Scientist: The target is an Arc-like DNA binding domain-containing protein from Acinetobacter, possibly just one domain of it.

Target sequence: MSNQTDHTIVRLRVPPELKLKIEKSAEANNRSQSAEMVARLEQAFSQNQNDFNAGYNACMAHMIIAVSKAMSEKGIPWSDVQKTLIEVVDDFHRIANDKKAP

Starting design, a 71-residue minibinder: SRAEIMRDHNNKPEDALLRFKRDVFEIKRDEPNIDSPRFQRRFKTAFDRFKAEADAIDIAFIAAMRAADAQ

The predicted pose of the binder on its target:
Amino acid sequence: MSNQTDHTIVRLRVPPELKLKIEKSAEANNRSQSAEMVARLEQAFSQNQNDFNAGYNACMAHMIIAVSKAMSEKGIPWSDVQKTLIEVVDDFHRIANDKKAP
Amino acid sequence: SRAEIMRDHNNKPEDALLRFKRDVFEIKRDEPNIDSPRFQRRFKTAFDRFKAEADAIDIAFIAAMRAADAQ
């Protein structure tokens, strides 16, 4: 598989306020302004997957708690609630691993 | 900002869930019989801790969002 990267020059007109942010961020990260901008663009293209994973896991945490509360309110004994939760935790791990997006 | 609060918030319930999953793994390792009273006690303790953590995170999130909206 080819690993060559074809780098090109892209020119942008940048508002003064954004230029200052780029300068400060590049200095803080000890790299050129070009390297800073490339890193920020790469991060932006990957951000949706990171936000999806965090939101998915947060939703699952709340759902686990909400379902356990509903089962308890219906009078289901804790031993049965526990068995269900164990299965959900196992399934959640498998589902979360399968939901990684490209 | 509101967006920063929402982004930072999602990581906290995820961390609580991951701690609970690790607790369950350790309980299963130490007590393989999930029907035993010892397993049931340890599992309930871990679940109650997880629920308390998640509830505290939700309260803090609601307070942070209200403060941001009241600017």

Where does the binder sit?

Colleague: Its two helices and their connecting loop lie against a helical site running from the target's Gln47 to His93, largely nonpolar but with charges at Asp51, Lys83 and Asp90. All structures and binding effects here are computed predictions, not measurements.

Scientist: Call the best design so far the parent sequence. In the first trial, is the binder's Lys21Val + Lys44Phe variant worse at binding than that parent?

Colleague: Yes, it's predicted to be worse. In the parent, Lys21 on helix 1 lies against the target's Val89 and Phe92 and hydrogen-bonds to His93, while Lys44 on helix 2 meets the target's Trp78. The variant has no reliable placement, and neither substitution can be blamed alone.

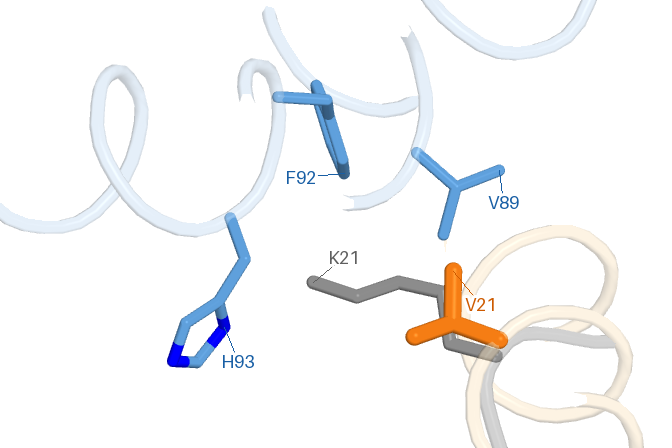
Lys21Val overlaid on the parent's pose near the target's Val89, Phe92 and His93, with the old side chain gray, the new orange and target residues blue. The close-ups each come from a single predicted structure, whose polar contacts are dashed; the discussion ignores those that don't recur across predictions.

Scientist: Tell me whether Phe39Ala + Phe47His affects binding.

Colleague: It seems to: predicted binding weakens. Both rings sit on helix 2, Phe39 against the target's Gln82 and Ile86, and Phe47 against its Ser68, Trp78 and Leu85. The new contacts are uncertain, but losing so much nonpolar surface is a plausible cause.

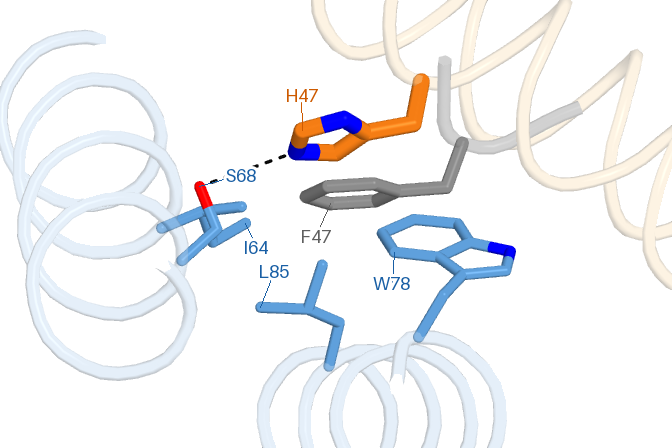
Phe47His with the target's Ile64, Ser68, Trp78 and Leu85.

Scientist: Does Glu14Gln + Asp35Glu represent an improvement in binding?

Colleague: Yes, a predicted improvement, and it becomes the parent sequence. On helix 1, Gln14 keeps the hydrogen bond to the target's Asn57 and adds contact with its Ala54. In the loop, the longer Glu35 preserves the salt bridge to the target's Lys83. The binder's Asn10 also reaches the target's Ala58. Either substitution could be responsible.

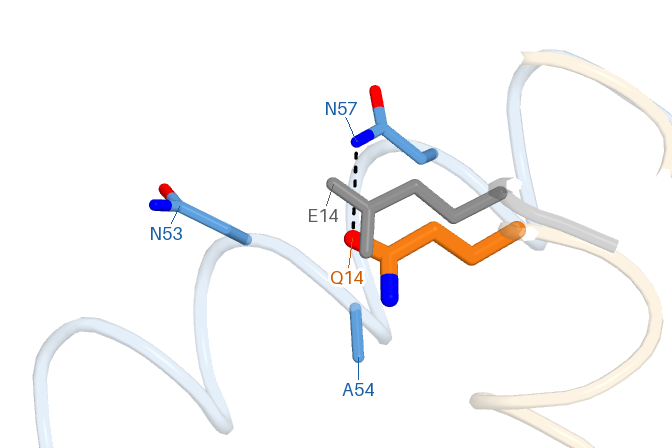
Glu14Gln with the target's Asn53, Ala54 and Asn57.

Scientist: Is His9Ser + Gln14Asn worse at binding than this new parent sequence?

Colleague: Yes, worse in the prediction, with no dependable bound arrangement. His9 on helix 1 only grazes the target's Ala58 and His62. Asparagine is a carbon shorter than Gln14 and may struggle to reach the target's Asn57, though the two effects aren't separated.

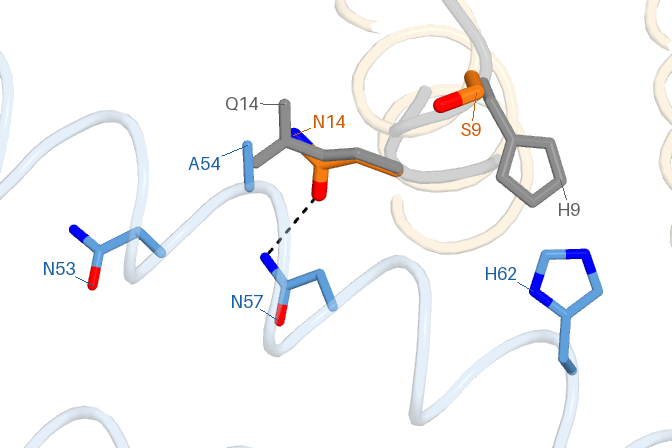
His9Ser + Gln14Asn with the target's Asn53, Ala54, Asn57 and His62.

Scientist: Tell me whether Phe39Leu changes how the binder binds.

Colleague: It doesn't appear to: predicted binding is similar, so Phe39 stays. The smaller leucine loosens contact with the target's Gln82 and Ile86, but the binder's Lys28 and Ile34 gain contact with the target's Ile86 and Lys83, respectively, perhaps compensating.

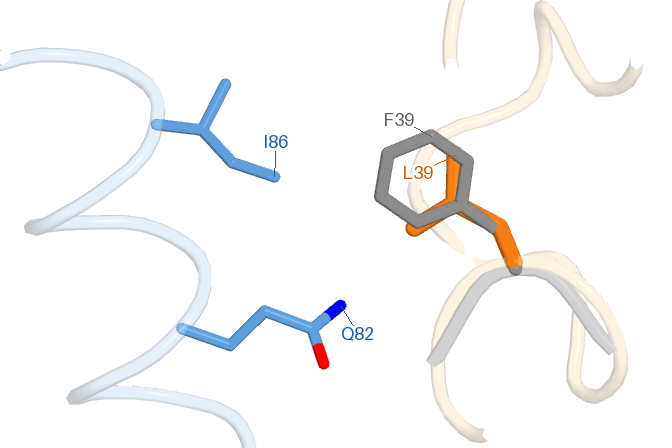
Phe39Leu with the target's Gln82 and Ile86.

Scientist: Is Leu17Gln an improvement?

Colleague: No, a large predicted regression. Leu17 on helix 1 rests against the target's Asn57 and Met60. The variant can't be placed with confidence; probably a polar amide is a poor replacement for hydrocarbon in this sheltered spot.

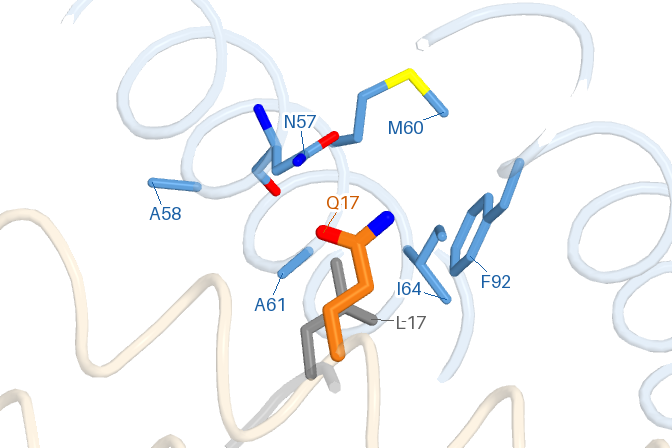
Leu17Gln with target residues including Asn57, Met60, Ala61 and Phe92.

Scientist: Is the Asn11Tyr variant worse at binding than the parent sequence?

Colleague: No, it's predicted to be better, and it's carried forward. Asn11 on helix 1 hardly reaches the target's Ala54. Tyrosine lies against the target's Asn50 and Ala54, hydrogen-bonding to the backbone of Asn50 and Asp51 and to the Asp51 side chain. A long ring tipped with a hydroxyl seems to suit this polar edge.

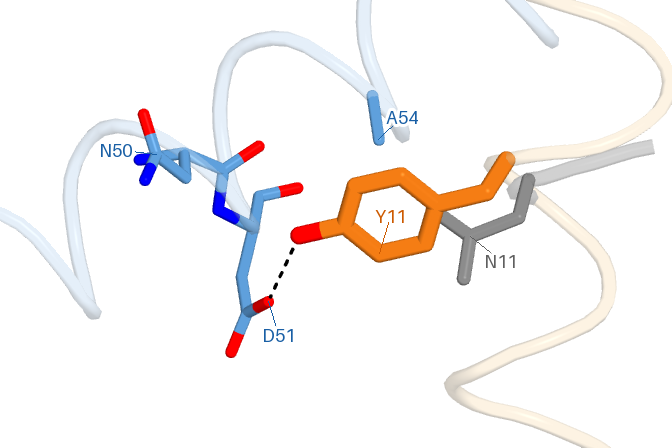
Asn11Tyr with the target's Asn50, Asp51 and Ala54.

Scientist: Tell me whether Asn10His + Phe50Trp affects binding.

Colleague: It seems to: modelled binding weakens. On helix 1, Asn10 fits against the target's Ala54, Gly55 and Ala58, whereas histidine contacts its Asp51 instead, with a backbone hydrogen bond. On helix 2, Trp50 retains the target's Ala61 and Ile65 and adds Ile64. Lost fit or excess bulk may outweigh those new contacts.

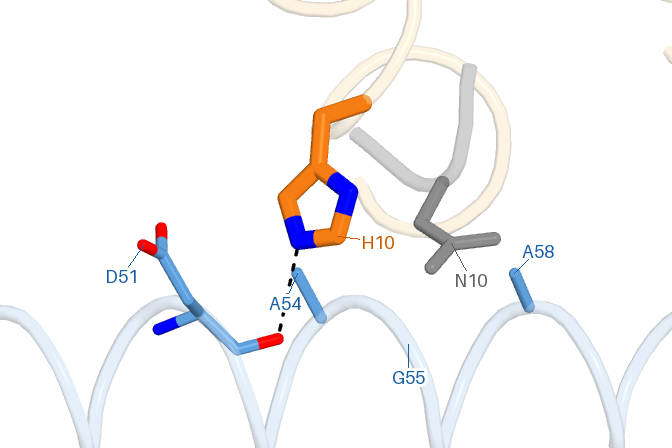
Asn10His with the target's Asp51, Ala54, Gly55 and Ala58.

Scientist: Does the binder's Leu18Phe + Ala54Val variant represent an improvement?

Colleague: Yes, a computed improvement, and both are kept. On helix 1, Leu18 has no lasting contact, but Phe18 reaches the target's Asn57. On helix 2, alanine only brushes the target's Ile65, while valine sits against both that residue and His62. The binder's Arg7 gains a salt bridge to the target's Asp51, though Asn10 loses the target's Ala58. The larger side chains probably fill gaps, but their shares are unknown.

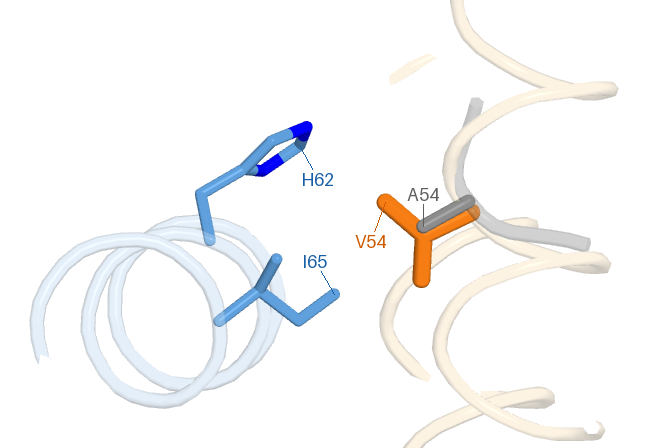
The binder's Ala54Val with the target's His62 and Ile65.

Scientist: Is Lys21Val alone worse than the parent sequence?

Colleague: No, it's predicted to bind better, and it becomes the parent. By now Lys21 only skims the target's Val89, Phe92 and His93. Valine settles against Val89 and Phe92, apparently a better match for that nonpolar patch. The binder's Phe18 also gains the target's Phe92, and Phe25 gains the target's Val89 and His93. The first trial's loss may therefore reflect Lys44Phe or the different parent.

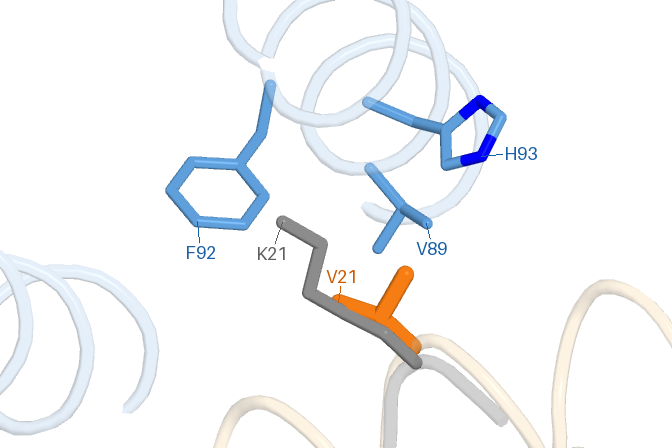
Lys21Val with the target's Val89, Phe92 and His93.

Scientist: Tell me whether Lys28Thr + Phe50Met makes a difference.

Colleague: It seems to: predicted binding weakens sharply, leaving no trustworthy pose. Short, neutral threonine can't reproduce the salt bridge from Lys28 on helix 1 to the target's Asp90. Flexible methionine replaces the ring resting on the target's Ala61 and Ile65. Either loss could matter.

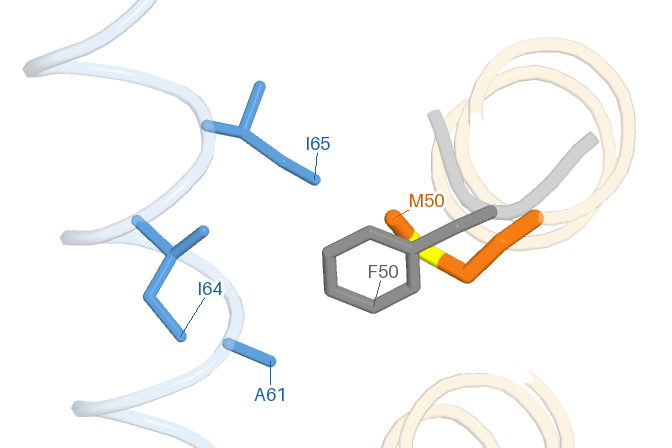
Phe50Met overlaid on the parent's pose, with the target's Ala61, Ile64 and Ile65.

Scientist: Does Phe25Leu improve binding?

Colleague: No; predicted binding is neither better nor worse, so Phe25 stays. At this helix 1 position, leucine keeps contact with the target's His93 but loses Val89, suggesting that the ring is dispensable.

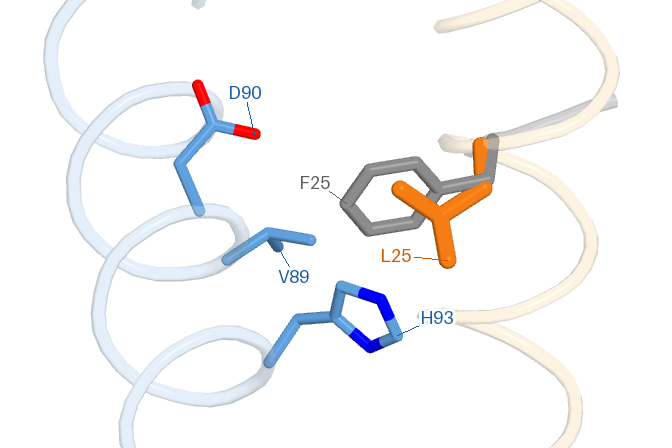
Phe25Leu with the target's Val89, Asp90 and His93.

Scientist: Is Phe50Asn + Lys51Tyr worse at binding than the parent sequence?

Colleague: Yes, far worse by prediction. Both original helix 2 residues lean on the target's Ile65, and Phe50 also covers its Ala61. Where the variant sits is unclear. A small polar asparagine probably suits this surface poorly, though tyrosine may contribute.

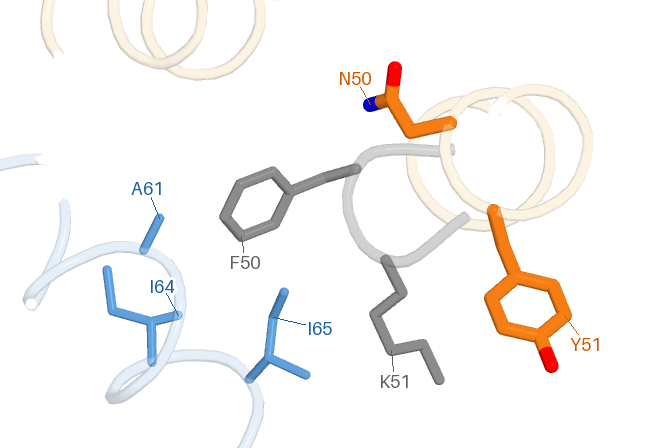
Phe50Asn + Lys51Tyr overlaid on the parent's pose, with the target's Ala61, Ile64 and Ile65.

Scientist: Tell me whether Ala3Asn + Glu31Asp affects binding.

Colleague: It doesn't appear to in the predictions, and the parent sequence stands. The binder's position 3 on helix 1 and position 31 in the loop make no persistent target contact before or after.

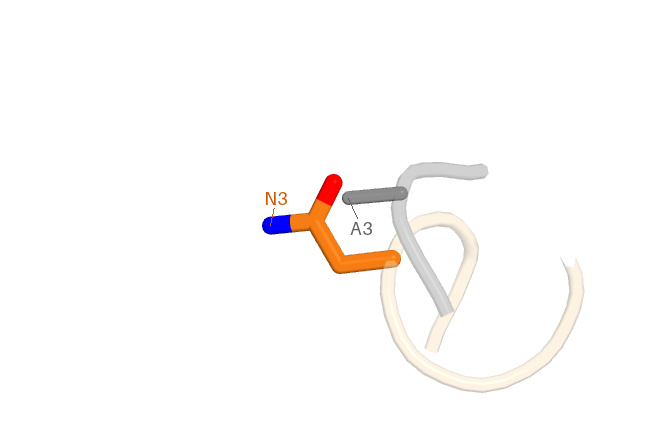
Ala3Asn, with no target residue near enough to draw.

Scientist: Does Arg7His represent an improvement?

Colleague: No, a predicted regression. Histidine, shorter and mostly neutral, loses the salt bridge from helix 1 to the target's Asp51. The binder's Asn10 also leaves the target's Ala54 and Gly55, and Tyr11 loses its hydrogen bond to the target's Asn50 backbone. Arginine may help hold this end of the helix in place.

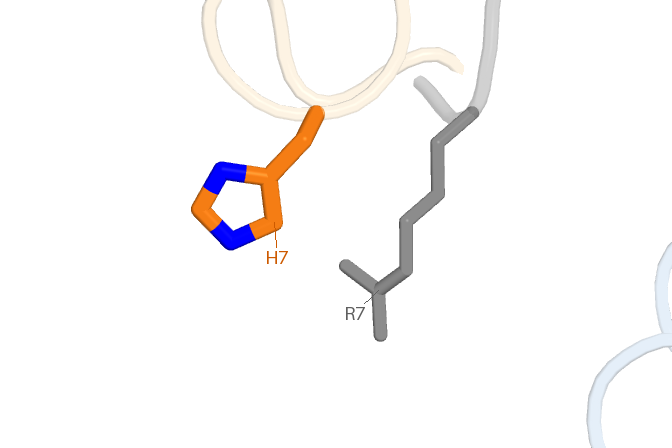
Arg7His, with the old binder overlaid on the new pose and no target residue near enough to draw.

Scientist: Is Lys51Ile worse at binding than the parent sequence?

Colleague: Yes, it's computed to be worse. Both side chains touch the target's Ile65, so local contacts don't explain it. On the other helix, Asn10 and Tyr11 lose the same contacts as in the previous trial, which may mean that the binder shifts.

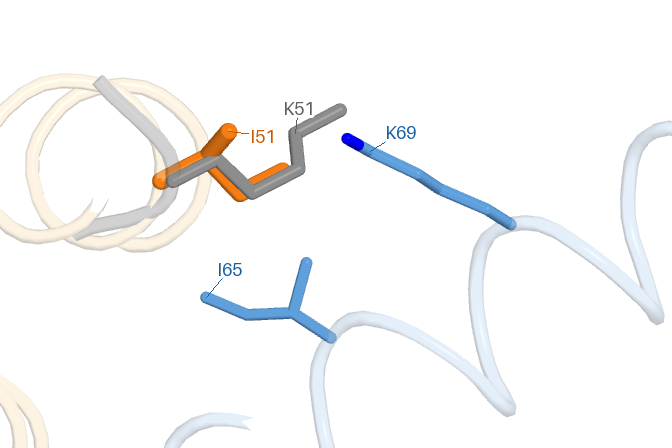
Lys51Ile with the target's Ile65 and Lys69.

Scientist: Tell me whether Tyr11His + Pro13Ile affects binding.

Colleague: It doesn't appear to: the predictions are comparable, and neither is kept. His11 hydrogen-bonds to the target's Asp51 and touches its Asn50 and Ala54, without tyrosine's backbone bonds. Further along helix 1, Ile13 meets the target's Ala58 and His62 as proline does. The binder's Arg7 and Asn10 gain packing while Val54 loses the target's His62, so the changes may balance.

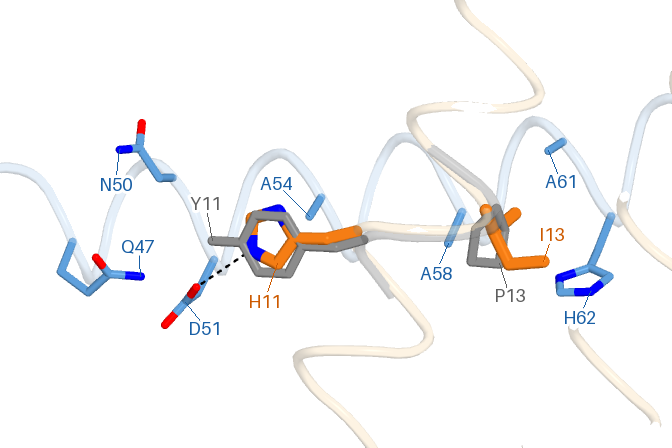
Tyr11His + Pro13Ile with target residues including Asn50, Asp51, Ala54, Ala58 and His62.

Scientist: Which design is best overall?

Colleague: The one carrying Asn11Tyr + Glu14Gln + Leu18Phe + Lys21Val + Asp35Glu + Ala54Val. It's predicted to bind far better than the start, with a confidently modelled interface.

Final sequence: SRAEIMRDHNYKPQDALFRFVRDVFEIKRDEPNIESPRFQRRFKTAFDRFKAEVDAIDIAFIAAMRAADAQ

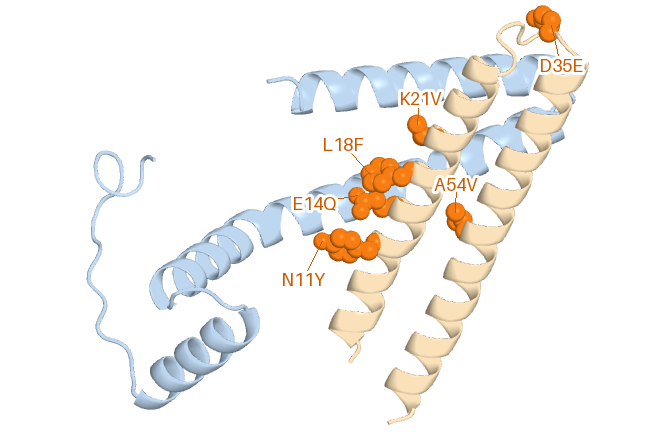
The final complex, with the target pale blue, the binder pale orange and side chains that differ from the start as orange spheres.

Scientist: So what does this target want from a binder?

Colleague: The predictions favor a nonpolar core across both binder helices. Leu17 covers the target's Met60, Ala61 and Phe92, and compact Val21 meets its Val89 and Phe92. The binder's Phe43 and Phe47 cover the target's Trp78 and Leu85, while Phe50 and Val54 share the target's Ile65.

Around that core, they favor polar side chains with reach: Tyr11 for the target's Asn50 and Asp51, and Gln14 for its Asn57. The binder's Arg7, Lys28 and Glu35 supply opposite charges for the target's Asp51, Asp90 and Lys83, although only Arg7 is tested alone. Leucine is tolerated at binder position 25 or 39.

They argue against glutamine at binder position 17, histidine at 7 and isoleucine at 51. Replacing the binder's Phe47 or Phe50 also looks risky, though that evidence comes entirely from paired substitutions.